Q: What is the target, and where is the site?

A: It is an HMA (heavy-metal-associated) domain-containing protein from Myxococcota. The site spans helical stretches, nearby loops and strand edges.

Q: Here are the sequences, with the nanobody numbered sequentially rather than by an antibody scheme.

Target: MPVVRRLFPLALCLALLMGCRGEPQIMRVELAVAGMTCDSCVQAITHEVGRLEGVRSVEVDLEAGTAVVTFTQGEIELAAIEQTIEKIGYDAEPGVATVENP

Starting nanobody: EVQLVESGGGLVQPGGSLRLSCAASGFPISESLTSWVRQAPGKGLEWVSYITSKGEFVNYADSVKGRFTISRDNSKNTLYLQMNSLRAEDTASYYCARDSRKSGPGAVWGQGTLVTVSS

Structure prediction before any mutation:
């Protein structure tokens, strides 16, 4: 038991440091969005995705047919972003979400 | 073959109401994002409102929020804009628009209907 007691204070200090740094990660995803041909679709995607709790930014490129979304991990799931675009009326195919911070 | 025809514009006093209609032909209005856009005399186009293909999302420009209501009647293939508490700054030509699902320039537009708000 003495080894456990001495390791326990060190583990507590490390856990406190990690707990103090427990920020949610900012994620970035690019979605291929088929069928966008007008400014109203840019307005709708920017607004409806941008209003989702946990979404931090939305950038729509009409010419490229893409939407780039940054969001807070754990506050919103990628599937909800995709489903919102599809409810607007467009097919959305997400790429791999990556950590934005580094 | 795809057409949008706006109607219901006219002269109205401040505080009055109008309902604009947009009759669609050549496509089901329920299959596209559709919107209202306006152009005041001598100014650029201003987006007013949209309704999504399944009607799950409806939104408005801040300048009209709380006063205007977009709706549609799928059985009549018609989009509506109910405009209440009209102001002089609402004076514009109003167009309905459909997002183009094919490559090509811009949305499909109607001819517009003029709304004049003046005492």

What kind of evidence is there?

A: Every structure, and every verdict that a change helps, harms or preserves binding, comes from computation rather than measurement. Each candidate carries nanobody substitutions made on the incumbent, the best design so far.

Q: What do p.Tyr50Lys and p.Asn59Arg do in CDR2?

A: The starting design has no reliable placement, so the original residues' partners are unknown. The pair is predicted to impair binding. The added positive charges bring no settled pose.

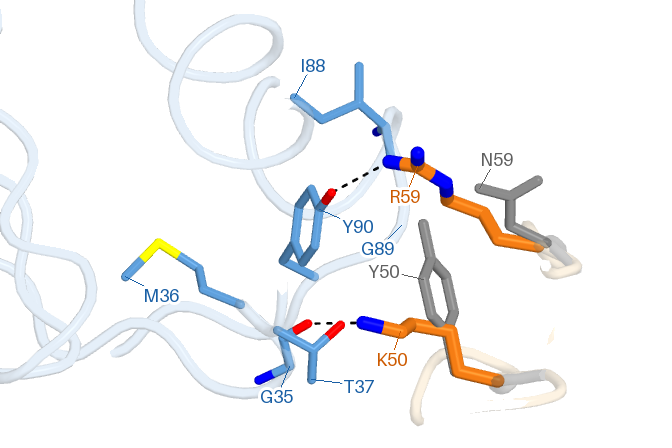
p.Tyr50Lys and p.Asn59Arg near target Met36 and Tyr90, with the old binder overlaid on the new pose (old side chains gray, new orange, target blue). Throughout, dashed lines are the polar contacts of just the one model drawn; the description keeps to bonds found in a majority of the models.

Q: What about p.Leu33His in CDR1 with p.Phe57Tyr in CDR2?

A: Neither original has known contacts. These more polar replacements are predicted to weaken binding, and placement stays uncertain.

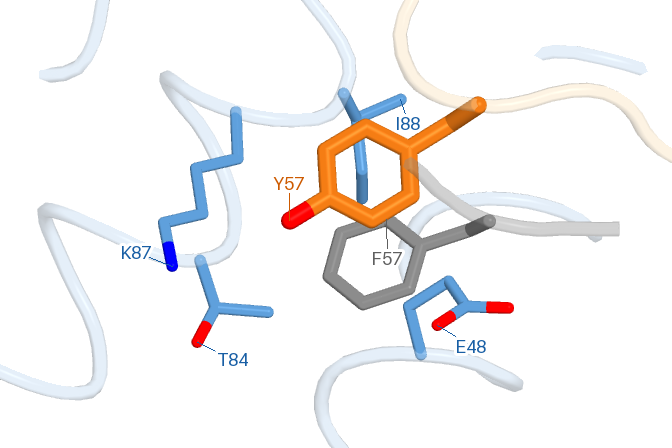
p.Phe57Tyr near target Glu48 and Lys87.

Q: And p.Phe57Tyr with p.Ser100Pro in CDR3?

A: Ser100's partners are also unknown. This candidate is predicted to impair binding. Proline restricts the backbone, but no dependable pose supports that explanation.

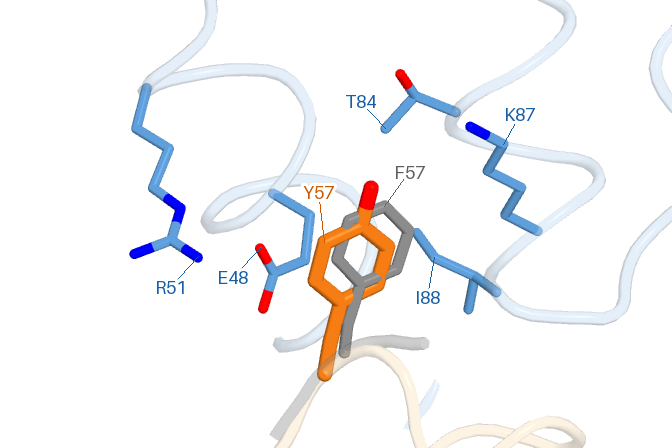
p.Phe57Tyr near target Glu48 and Arg51.

Q: How do p.Asp99Gln, p.Lys102His and p.Gly106His fare in CDR3?

A: None of the originals has assignable contacts. The trio is predicted to weaken binding, again without a structure that could say why.

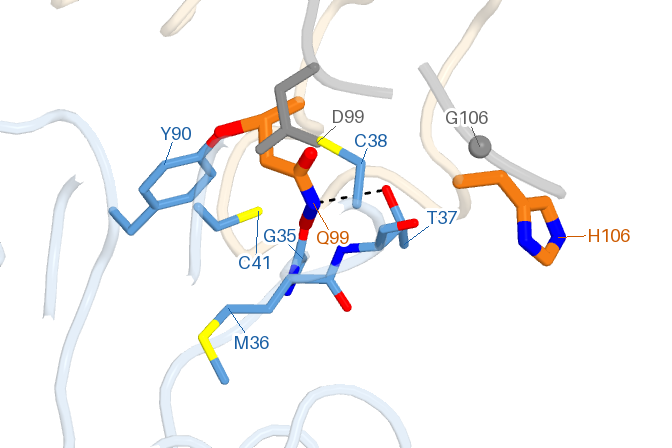
p.Asp99Gln and p.Gly106His near target Thr37 and Tyr90.

Q: What of p.Leu33Tyr, p.Phe57Leu and p.Gly106Asn?

A: The originals, spread across the CDRs, have no established partners. Their replacement is predicted to impair binding, and the pose remains unresolved.

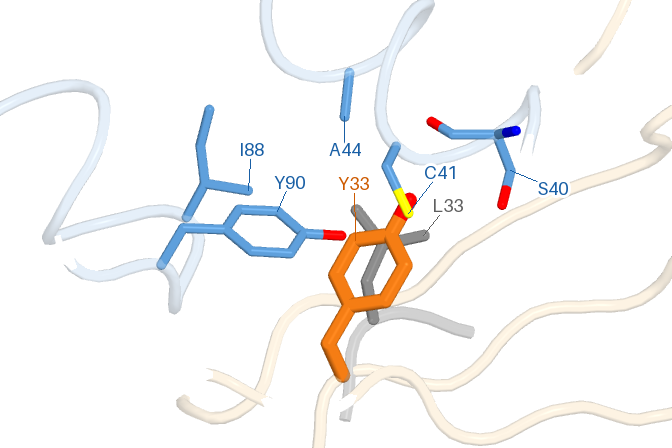
p.Leu33Tyr near target Cys41 and Ile88.

Q: And p.Ser35Gln in CDR1 with p.Phe57Lys?

A: What Ser35 and Phe57 touch is undetermined. These long polar replacements are predicted to weaken binding, with no trustworthy contacts to interpret.

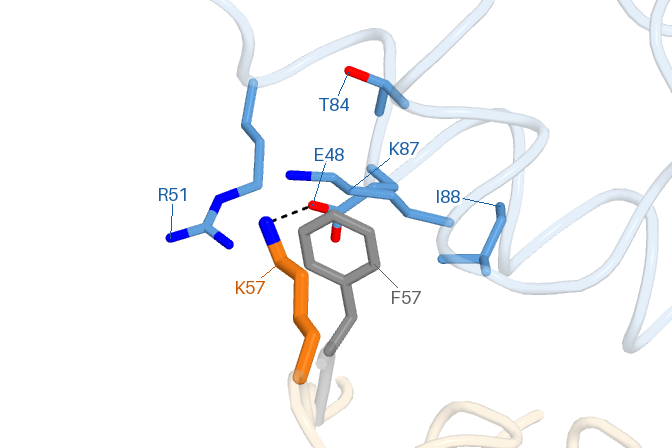
p.Phe57Lys near target Glu48 and Arg51.

Q: What about p.Ser53Ala and p.Phe57Ser in CDR2?

A: Neither original has a defined partner. The pair is predicted to improve binding and becomes the incumbent. A credible pose appears: Ala53 makes backbone hydrogen bonds with the backbone of target Lys87 and Ile88, while Ser57 hydrogen-bonds to target Glu48 and Arg51. A small hydroxyl may suit that charged patch better than a ring, though neither substitution is isolated.

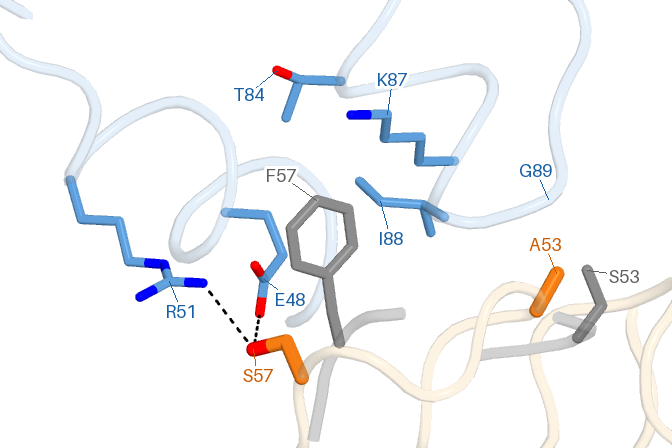
p.Phe57Ser and p.Ser53Ala near target Glu48, Arg51 and Ile88.

Q: How do p.Asp99Gln, p.Arg101Tyr and p.Gly106Leu fare in CDR3?

A: Asp99 hydrogen-bonds to target Thr37 and Tyr90, Arg101 forms a salt bridge with target Asp91, and Gly106 grazes target Thr37. The candidate is predicted to impair binding. The pose becomes unreliable, perhaps through lost polar pairing or added bulk.

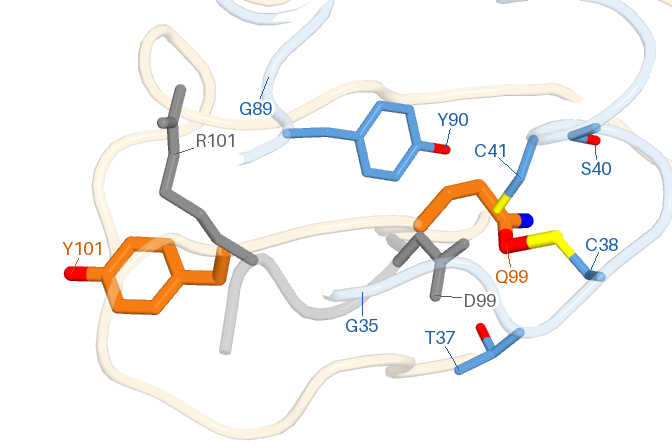
p.Asp99Gln and p.Arg101Tyr near target Thr37 and Tyr90.

Q: And p.Leu33Ile, p.Ser35Thr and p.Ala53Asn?

A: Leu33 nestles against target Ser40, Cys41, Ala44, Ile88 and Tyr90, Ser35 hydrogen-bonds to target Ser40, and Ala53 pairs with the target backbone. These substitutions are predicted to weaken binding greatly. No firm pose survives, possibly because branching or extra size disturbs a close fit.

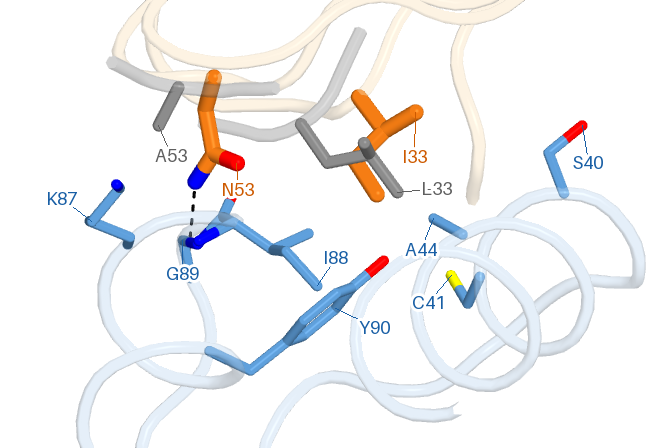
p.Leu33Ile and p.Ala53Asn near target Cys41 and Ile88.

Q: What does p.Thr52Ile do in CDR2?

A: Thr52 rests against target Glu48 and Ile88. This substitution is predicted to strengthen binding greatly and is carried forward. Ile52 keeps those contacts and reaches target Lys87. Trading a hydroxyl for hydrocarbon probably suits target Ile88 and the aliphatic stems of the charged neighbors.

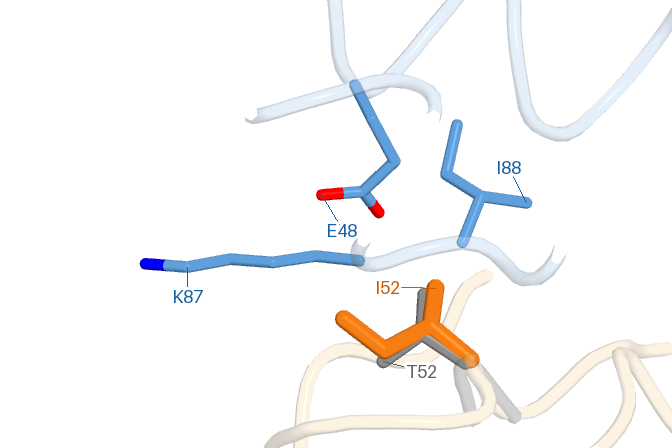
p.Thr52Ile near target Glu48, Lys87 and Ile88.

Q: And p.Arg101Tyr alone?

A: In this incumbent, Arg101 only brushes target Ala34, Gly35 and Gly89. The substitution is predicted to leave binding about unchanged and is not kept. Tyr101 leans on target Gly35, and the earlier salt bridge appears dispensable.

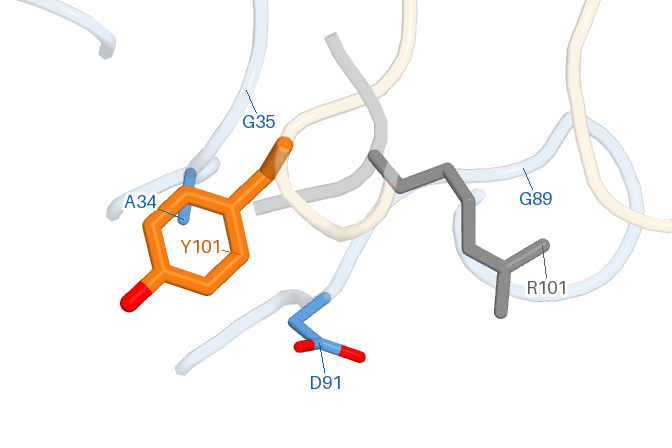
p.Arg101Tyr near target Gly35 and Asp91.

Q: What about p.Leu33Asn with p.Tyr50Glu?

A: Leu33 occupies its largely nonpolar patch, while Tyr50 lies along target Gln43, Ala44 and Glu48, hydrogen-bonding to the last. The pair is predicted to impair binding severely. Placement turns uncertain, plausibly because asparagine loses hydrophobic contact and glutamate repels target Glu48.

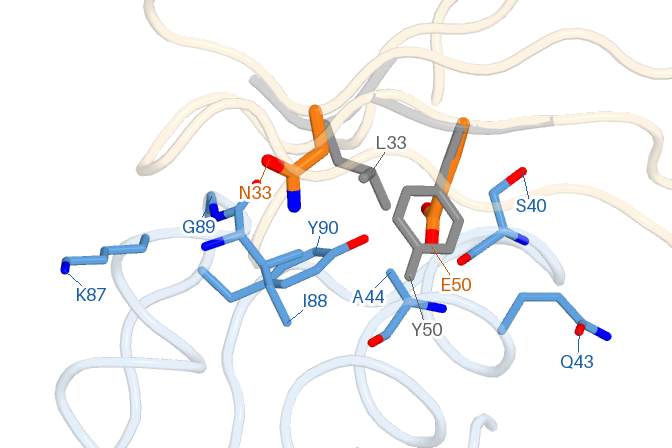
p.Leu33Asn and p.Tyr50Glu near target Ala44 and Ile88, with the variant overlaid on the earlier pose.

Q: And p.Ile52Thr with p.Gly106Leu?

A: Ile52 contacts target Glu48, Lys87 and Ile88, and Gly106 skims target Thr37. This candidate is predicted to weaken binding sharply. It reverses the isoleucine gain, but Thr52 supported a pose earlier, so the pose's disappearance here implicates Leu106 too.

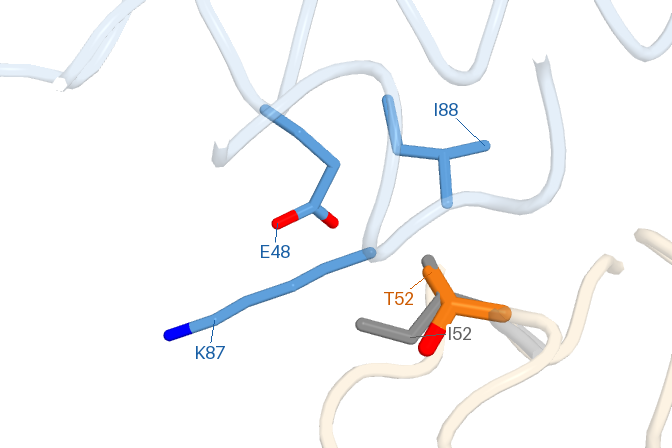
p.Ile52Thr near target Glu48 and Ile88.

Q: How do p.Leu33Met, p.Ile52Val and p.Lys102His fare?

A: Leu33 and Ile52 both touch target Ile88, and Lys102 forms a salt bridge with target Asp91. Together the substitutions are predicted to impair binding. Met33 misses target Ala44, the shorter Val52 misses target Lys87, and His102 offers a hydrogen bond in place of the salt bridge. Any of these losses could contribute.

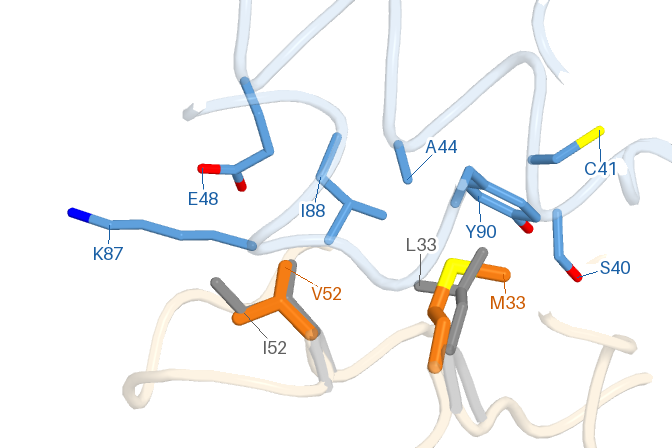
p.Leu33Met and p.Ile52Val near target Ala44, Lys87 and Ile88.

Q: What of p.Ser35Thr, p.Ile52Met and p.Ser100Asn?

A: Ser35 hydrogen-bonds to target Ser40, Ile52 sits against target Ile88, and Ser100 lightly meets target Gly35, Thr37 and Tyr90. The trio is predicted to weaken binding greatly. Met52 retains isoleucine's partners and Asn100 presses on target Gly35 and Thr37, but Thr35 loses the hydrogen bond. The unchanged Leu33 also loses target Cys41, Ala44 and Ile88, suggesting that the interface shifts.

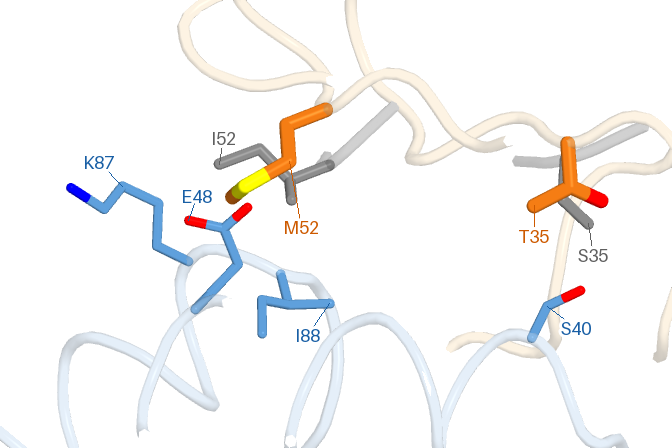
p.Ile52Met and p.Ser35Thr near target Ser40 and Ile88.

Q: And p.Ala53Met with p.Asn59Ser?

A: Ala53 pairs with the backbone of target Lys87 and Ile88, and Asn59 touches target His47. These substitutions are predicted to impair binding severely. Those contacts persist and Met53 adds target Gly89, so the contacts do not explain the drop.

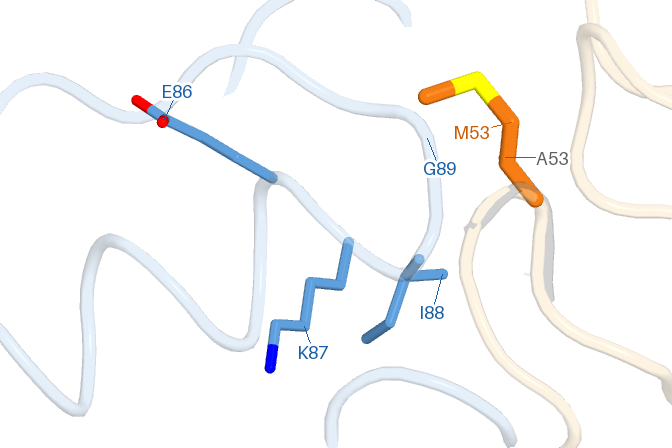
p.Ala53Met near target Lys87, Ile88 and Gly89.

Q: What about p.Glu31Asp, p.Lys54Ile and p.Ser100Gly?

A: Glu31 in CDR1 has no steady partner, Lys54 in CDR2 lies against target Lys87 with a backbone hydrogen bond, and Ser100 skims the target loops. The candidate is predicted to improve binding and becomes the incumbent. Asp31 stays unengaged, Ile54 keeps lysine's contacts, and Gly100 gains a backbone hydrogen bond with target Gly35. Glycine's flexibility and reduced repulsion from target Lys87 may help, but credit cannot be divided.

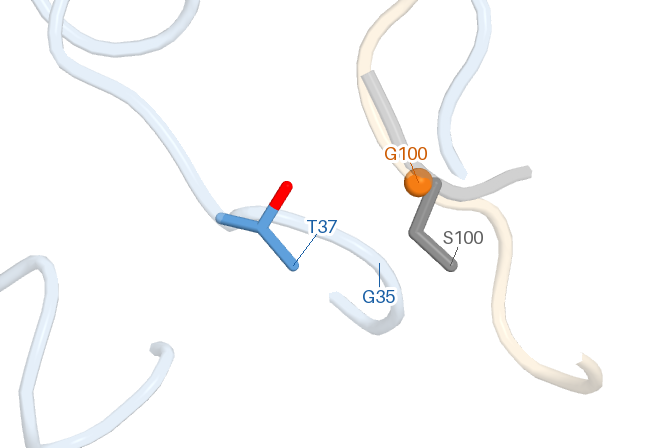
p.Ser100Gly near target Gly35 and Thr37.

Q: What does p.Tyr50Ser do?

A: Tyr50 covers target Gln43, Ala44 and Glu48 and hydrogen-bonds to that glutamate. The substitution is predicted to weaken binding greatly. Ser50 merely grazes target Ser40, and the nanobody's Asp99 loses target Cys38. Serine keeps a hydroxyl but apparently lacks the ring's reach and surface.

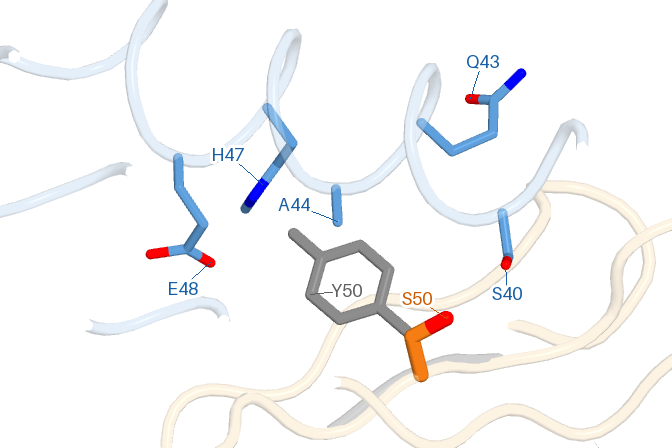
p.Tyr50Ser near target Gln43, Ala44 and Glu48.

Q: And p.Ile52Thr, p.Ile54Lys and p.Asp99Asn?

A: Ile52 now touches target Glu48 and Ile88, and Ile54 meets target Lys87. Asp99 hydrogen-bonds to target Thr37 and Tyr90 and abuts target Cys38. The combination is predicted to impair binding severely, and no dependable pose remains. Thr52 and Lys54 allowed a pose earlier, which casts suspicion on Asn99, whose amide replaces a strong hydrogen-bond acceptor.

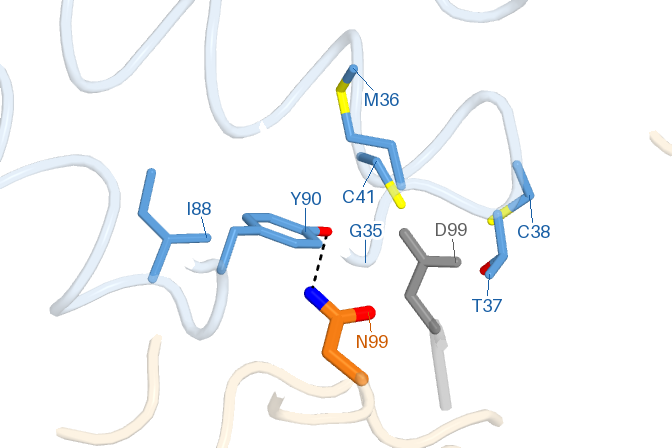
p.Asp99Asn near target Thr37, Cys38 and Tyr90.

Q: Which design is best overall?

A: It carries p.Glu31Asp, p.Thr52Ile, p.Ser53Ala, p.Lys54Ile, p.Phe57Ser and p.Ser100Gly. Together these are predicted to strengthen binding greatly over the start, with a confidently modelled interface.

Final nanobody: EVQLVESGGGLVQPGGSLRLSCAASGFPISDSLTSWVRQAPGKGLEWVSYIIAIGESVNYADSVKGRFTISRDNSKNTLYLQMNSLRAEDTASYYCARDGRKSGPGAVWGQGTLVTVSS

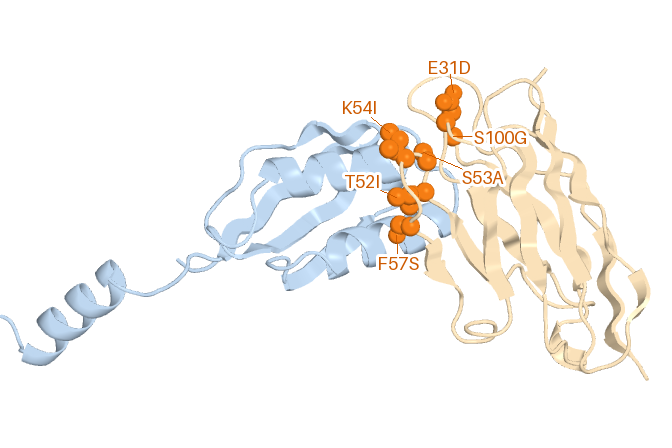
The whole final complex, with the target pale blue, the binder pale orange and side chains differing from the start as orange spheres.

Q: What does this target want from a binder?

A: The predictions favor hydrophobic contact around target Ile88, from the nanobody's Leu33 and Ile52, and a long aromatic side chain, Tyr50, reaching target Glu48. Ile52 and Tyr50 have the clearest support, since single substitutions test them.

Around that core, they favor small nanobody residues: Ser35 bonding to target Ser40, Ser57 to target Glu48 and Arg51, and Ala53 and Gly100 pairing with the target backbone. Asp99 supplies acceptors for target Thr37 and Tyr90, and Ile54 offers an uncharged neighbor to target Lys87. Position 101 accepts arginine or tyrosine.

They disfavor shrinking Tyr50 or returning position 52 to threonine. Less certainly, since these changes come in combinations, they disfavor replacing Leu33 or Asp99, putting a charge at position 50, and enlarging positions 35, 53 or 106.